Side-chain replacements in a nanobody against lactate dehydrogenase

The target was lactate dehydrogenase from Epilithonimonas, possibly a single domain of it.

Target sequence: MKVIIYNISQDTKKSLALLNRKKHKITIITDPLKDNNMHFSDEKDAVICDETSISPSIVGKLNSFGVKYLILRSMKQLPLQLANSEYHGLKCSKIEIDDSGSEAFQMIKILDAWQAESMT

Starting nanobody, numbered sequentially: EVQLVESGGGLVQAGGSLRLSCAASGFDISKYTTYWYRQAPGKEREWVAAIKPDDSTSYADSVKGRFTISRDNSKNTVYLQMNSLKPEDTAVYYCNVLAQKDYIDARLYWGQGTQVTVSS

All structures and binding effects described here were computed, and none was measured.

The first step changed the nanobody's lysine 52 to threonine, leucine 98 to proline, aspartate 102 to proline and tyrosine 103 to glycine. Predicted binding was reduced. Lys52 had formed salt bridges with target Asp42 and Glu43, Leu98 had rested on target Thr27 and Phe40, and Tyr103 had paired its backbone with that of target Ile26. The variant could not be placed reliably, so the starting design remained the parent sequence.

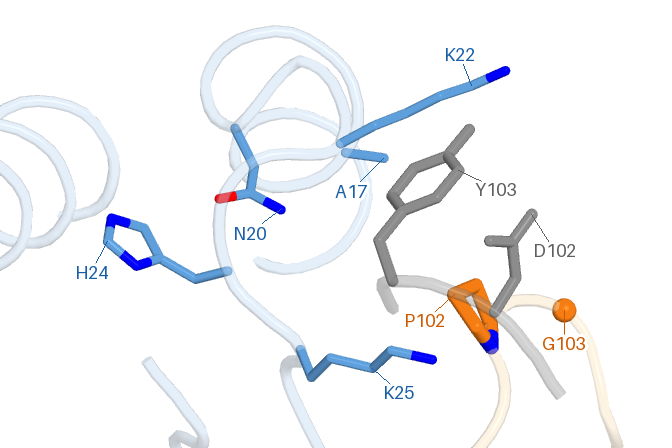
Tyrosine 103 to glycine and aspartate 102 to proline, overlaid on the parent pose, with old side chains gray, new ones orange, and target residues including Lys22 and Lys25 blue. These views use one predicted model apiece and draw its polar contacts as dashes; only those that persist from model to model count as bonds in the text.

The second step changed lysine 52 to arginine, aspartate 55 to glycine and alanine 106 to asparagine. Predicted binding was greatly improved. Arg52 kept both salt bridges, and position 55 made no lasting contact. Asn106 lay against target Thr27 as alanine had, and added a hydrogen bond to the backbone of target Ile28. That bond may have helped, though no replacement was tested alone. All three were carried forward.

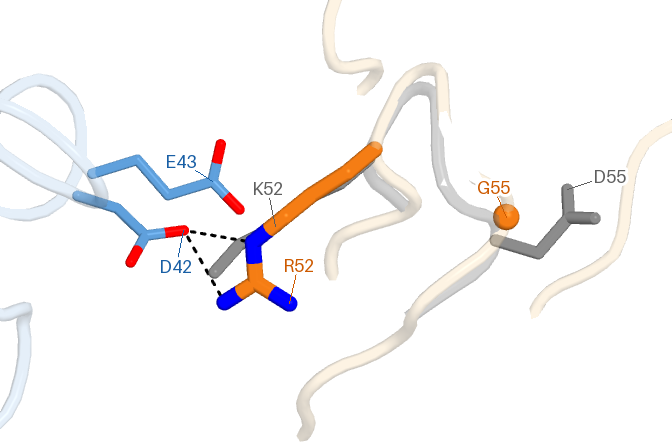
Lysine 52 to arginine and aspartate 55 to glycine, with target Asp42 and Glu43.

Replacing asparagine 96 with glutamine and leucine 98 with proline was computed to be highly unfavorable. Both original residues had touched target Phe40, and the variant had no dependable binding mode. A longer amide may have crowded that ring, or proline may have distorted the nanobody's CDR3 loop. The parent sequence was kept.

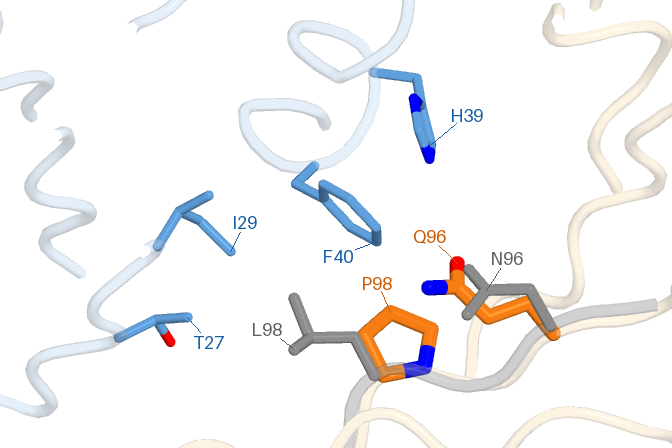
Leucine 98 to proline and asparagine 96 to glutamine, with target Thr27 and Phe40.

Next came tyrosine 103 to isoleucine and asparagine 106 to glutamine. By the model, this variant was far less likely to bind. Tyr103 had lain along target residues Lys22 to Lys25, a surface that may suit a flat ring better than a branched chain. Glutamine may also have been too long for the bond to target Ile28. No reliable complex emerged, and the pair was dropped.

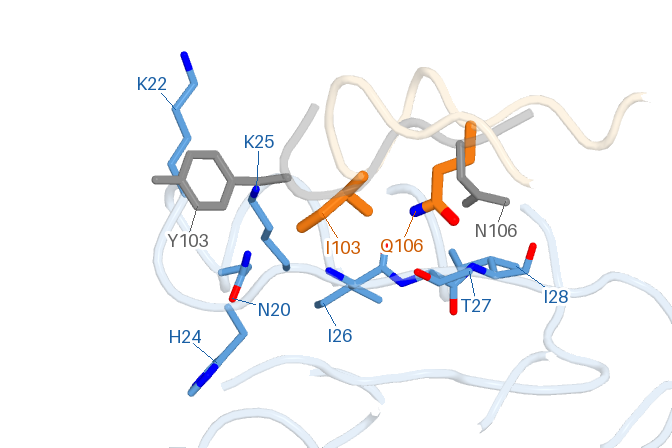
Tyrosine 103 to isoleucine and asparagine 106 to glutamine, overlaid on the parent pose near target Lys22, Lys25 and Ile28.

The fifth step changed tyrosine 35 to glutamate, arginine 52 to glycine and leucine 108 to glutamine. Predicted binding was sharply reduced. Tyr35 and Leu108 had both contacted target Phe40, whose nonpolar ring offers little to polar replacements, and glycine could not supply arginine's salt bridges. These were plausible causes, but the variant's placement was uncertain. It was discarded.

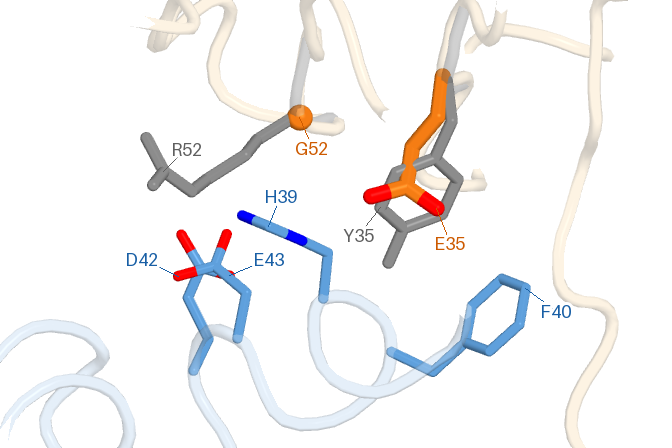
Tyrosine 35 to glutamate and arginine 52 to glycine, overlaid on the parent pose near target Phe40, Asp42 and Glu43.

Changing aspartate 28 to threonine and asparagine 106 to proline was computed to be strongly unfavorable. The nanobody's Asp28 had no regular partner, whereas Asn106 had bonded to the target backbone. Proline cannot donate a hydrogen bond and restricts loop shape, which may explain why no convincing complex was found. The parent sequence stood.

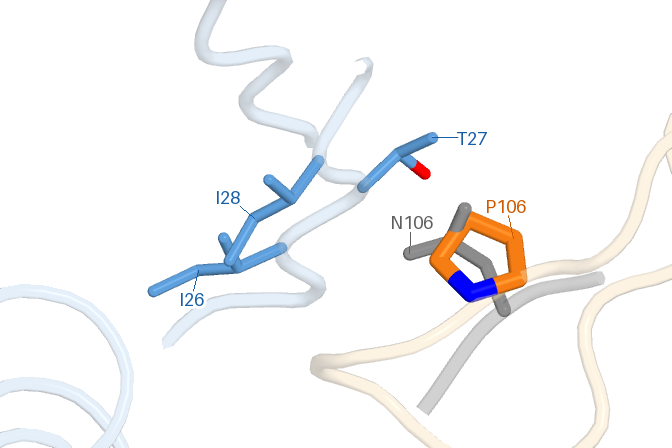
Asparagine 106 to proline, with target Ile26, Thr27 and Ile28.

The seventh step, arginine 52 to tyrosine with asparagine 106 to lysine, greatly reduced predicted binding. It removed the positive charge facing target Asp42 and Glu43 and put a long, charged chain where a compact amide had met the target backbone. Either could have left the variant without a settled position, and neither was kept.

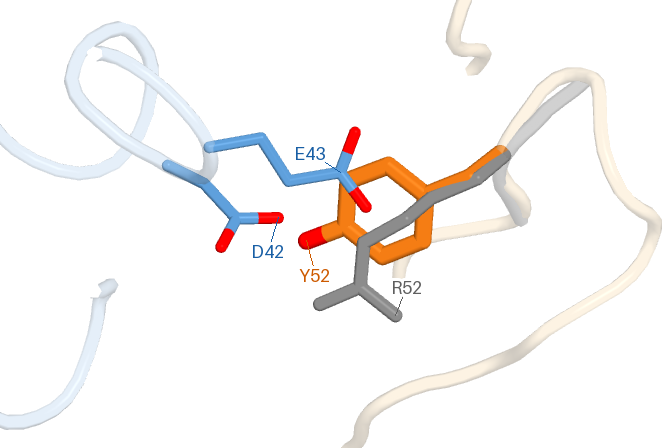
Arginine 52 to tyrosine, overlaid on the parent pose beside target Asp42 and Glu43.

The eighth step combined proline 53 to isoleucine, leucine 98 to isoleucine, isoleucine 104 to valine and leucine 108 to methionine. Predicted binding was improved. Val104 kept the nonpolar contacts with target Leu16, Ala17 and Ile26, trading target Ile28 for Asn20. Ile98 and Met108 stayed on target Phe40, although Ile98 missed target Thr27 in this model, and position 53 had no stable contact. A better fit of hydrophobic shapes may have contributed, but no single replacement could be credited. All four entered the parent sequence.

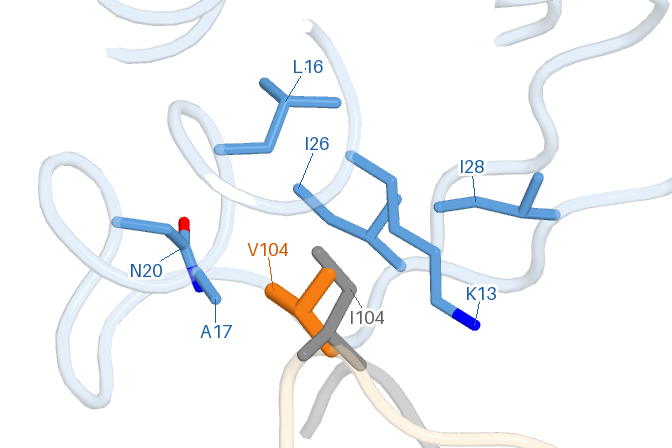
Isoleucine 104 to valine, with target Leu16, Ala17, Asn20 and Ile26.

Alanine 99 to valine, made alone, was computed to be favorable. Neither residue touched the target consistently, so contacts did not explain the gain. Valine favors extended backbones and may have steadied CDR3. It was retained.

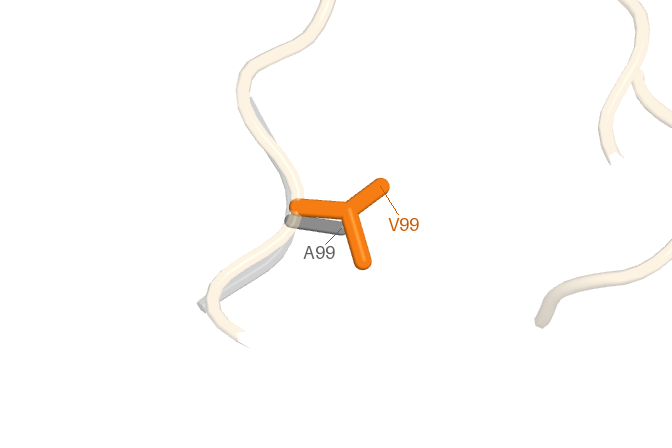
Alanine 99 to valine, with no target residue near enough to draw.

The tenth step changed isoleucine 98 to leucine and glutamine 100 to histidine. The model rated the variant much less likely to bind. Leu98 kept target Phe40 but touched target Ile29 in place of Thr27, which Ile98 reached in this parent. His100 preserved the hydrogen bonds to target Ile26 and Thr27 and added contact with target Lys25. These modest shifts did not explain so large a loss. Both replacements were rejected.

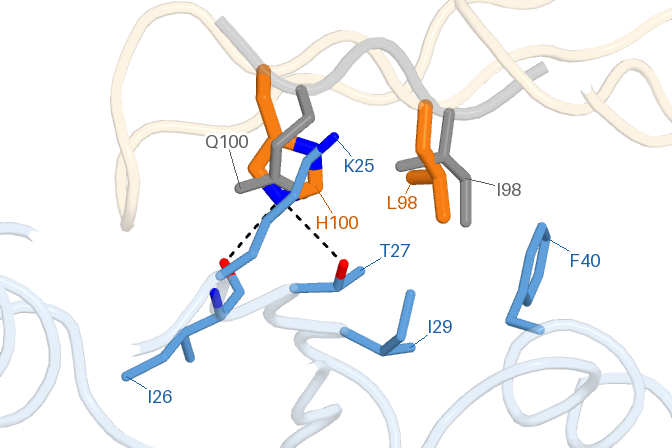
Glutamine 100 to histidine and isoleucine 98 to leucine, with target Lys25, Thr27, Ile29 and Phe40.

Then came tyrosine 35 to asparagine, arginine 52 to threonine, aspartate 102 to glutamate and tyrosine 103 to asparagine. Predicted binding was severely reduced. The step removed two contacting rings and arginine's charge, and lengthened the acid that had paired with target Lys22. Together these changes probably cost too much of the interface, as no trustworthy arrangement was found. None was adopted.

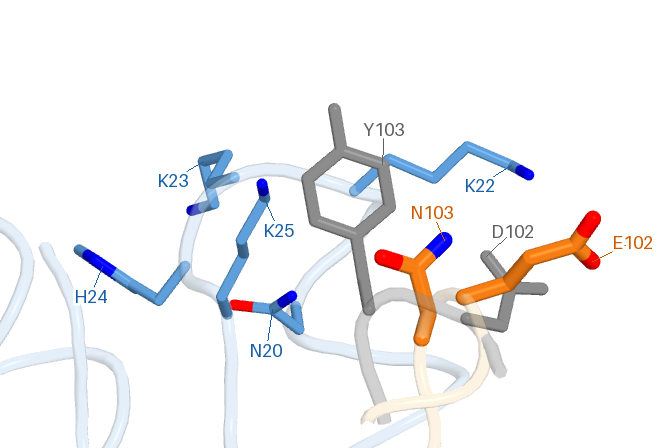
Tyrosine 103 to asparagine and aspartate 102 to glutamate, overlaid on the parent pose near target Lys22, Lys23 and Lys25.

Threonine 57 to serine left predicted binding essentially unchanged. This CDR2 position had no persistent target contact with either residue, so the missing methyl group apparently mattered little. The parent sequence kept threonine.

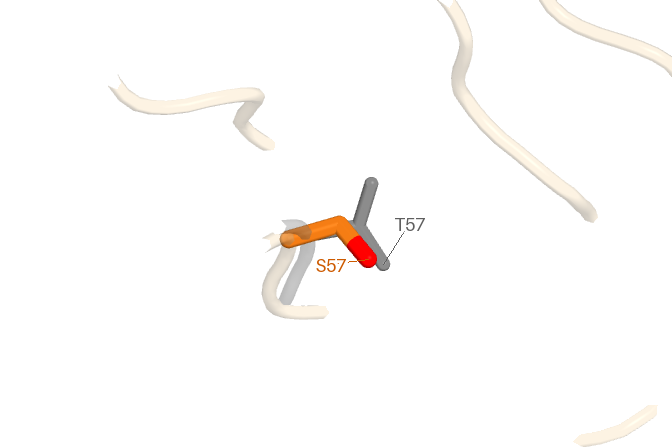
Threonine 57 to serine, with no target residue within drawing range.

The thirteenth step changed arginine 52 to glutamine, serine 56 to threonine, tyrosine 103 to tryptophan and aspartate 105 to serine. It was computed to be very unfavorable. Gln52 still touched target Glu43, but both salt bridges were gone. Trp103 kept the backbone bond to target Ile26, and positions 56 and 105 had only grazed the target. The lost charge was a likely but unproven cause, and new contacts by the nanobody's Tyr37 and Gln100 did not compensate. The variant was set aside.

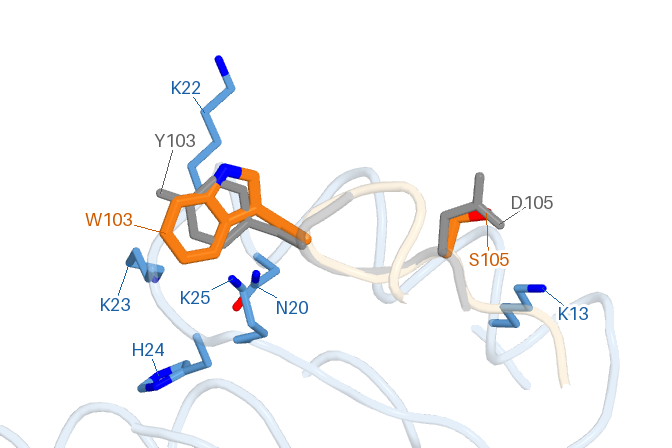
Tyrosine 103 to tryptophan and aspartate 105 to serine, with target Lys13, Lys22, His24 and Lys25.

Changing threonine 34 to methionine and lysine 101 to tyrosine made the nanobody more likely to bind, by the model. Neither position held a target contact before or after, so the benefit may have been indirect, perhaps through loop shape. Both joined the parent sequence.

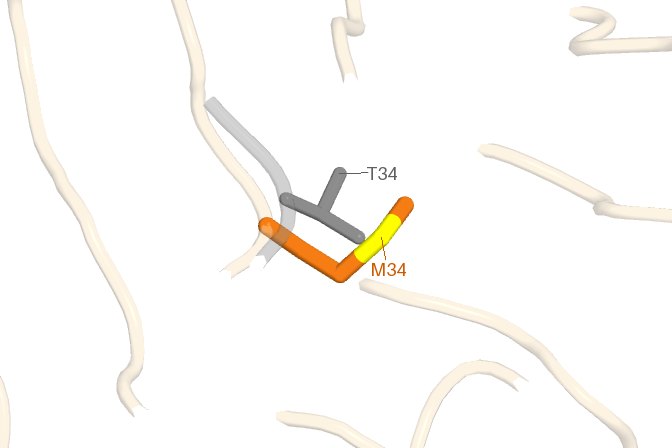
Threonine 34 to methionine, with no target residue close enough to show.

The fifteenth step changed asparagine 96 to tryptophan and asparagine 106 to methionine. Predicted binding was greatly reduced. Tryptophan may have been too bulky beside target Phe40, and methionine's side chain could not reproduce an amide's hydrogen bond to target Ile28. The variant found no clear placement and was dropped.

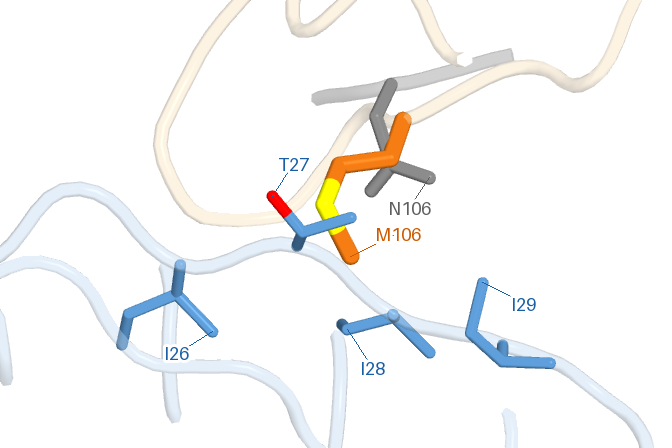
Asparagine 106 to methionine, overlaid on the parent pose beside target Ile26 to Ile29.

With isoleucine 29 to valine and serine 58 to isoleucine, predicted binding stayed about the same. The nanobody's position 29 made no regular contact. Ile58 leaned on target Asp42, which serine had only brushed, while the nanobody's Trp110 lost contact with target Phe40. These effects may have offset each other, and the parent sequence was retained.

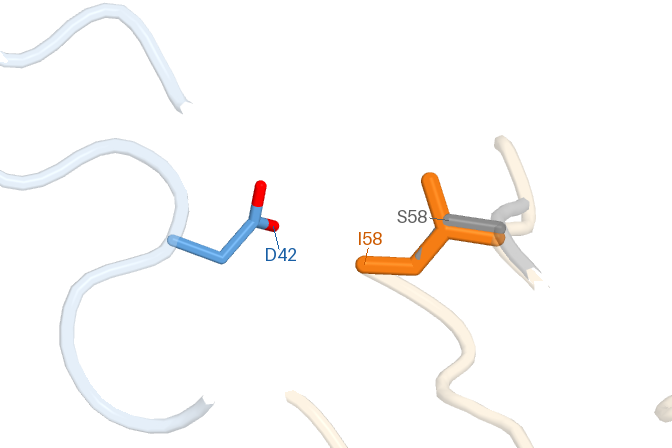
Serine 58 to isoleucine, with target Asp42.

The seventeenth step combined arginine 52 to glutamate, isoleucine 98 to leucine, glutamine 100 to asparagine and tyrosine 103 to tryptophan. It was computed to be highly unfavorable. Glutamate would probably be repelled by target Asp42 and Glu43, and the shorter Asn100 might not reach glutamine's partners, target Ile26 and Thr27. No credible complex was obtained, and the variant was rejected.

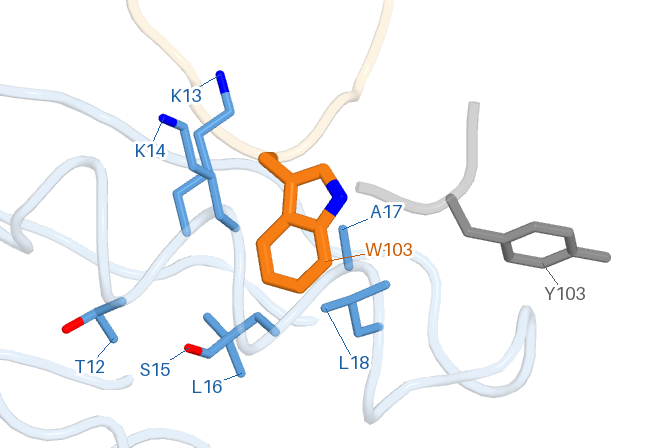
Tyrosine 103 to tryptophan, overlaid on the parent pose, with target Thr12 to Leu18.

The best design overall was the parent sequence left by step fourteen, with predicted binding greatly improved over the start. Its new residues were Met34, Arg52, Ile53, Gly55, Ile98, Val99, Tyr101, Val104, Asn106 and Met108.

Final sequence: EVQLVESGGGLVQAGGSLRLSCAASGFDISKYTMYWYRQAPGKEREWVAAIRIDGSTSYADSVKGRFTISRDNSKNTVYLQMNSLKPEDTAVYYCNVIVQYDYVDNRMYWGQGTQVTVSS

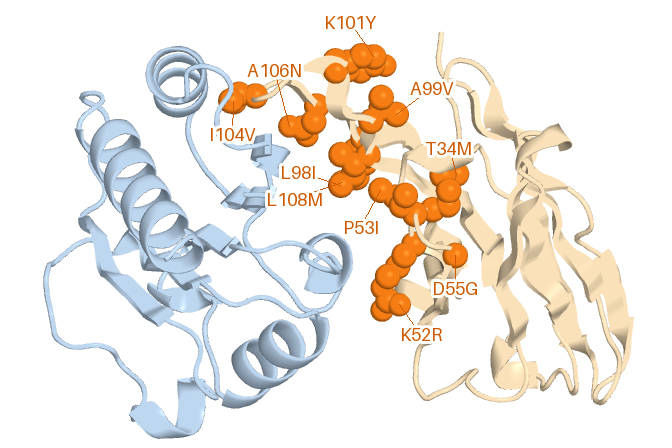
The whole final complex, with the target pale blue, the nanobody pale orange and side chains that differ from the start as orange spheres.

The predictions favored a binder that surrounded target Phe40 with aromatic and hydrophobic side chains, here Tyr35, Tyr37, Ile98, Met108 and Trp110, alongside the small Asn96. Nearby, its Trp47 covered target His39, and its Tyr37 and Glu44 hydrogen-bonded to target Asn36. Along the target strand from Lys25 to Ile28, the favored designs made hydrogen bonds through Gln100, Asn106 and the backbone of Tyr103, and set a branched nonpolar residue at 104 against target Leu16, Ala17 and Ile26. They also kept a positive residue at 52, arginine in the best design, facing target Asp42 and Glu43. Positions without direct contact could matter too, as Val99 showed.

The predictions disfavored variants that removed or reversed the charge at 52, put proline into CDR3, made position 35 nonaromatic and polar, enlarged Asn96, or replaced Gln100, Tyr103 or Asn106. Each of those changes came with others, so the warnings were firmest where losses recurred most, at positions 52, 103 and 106.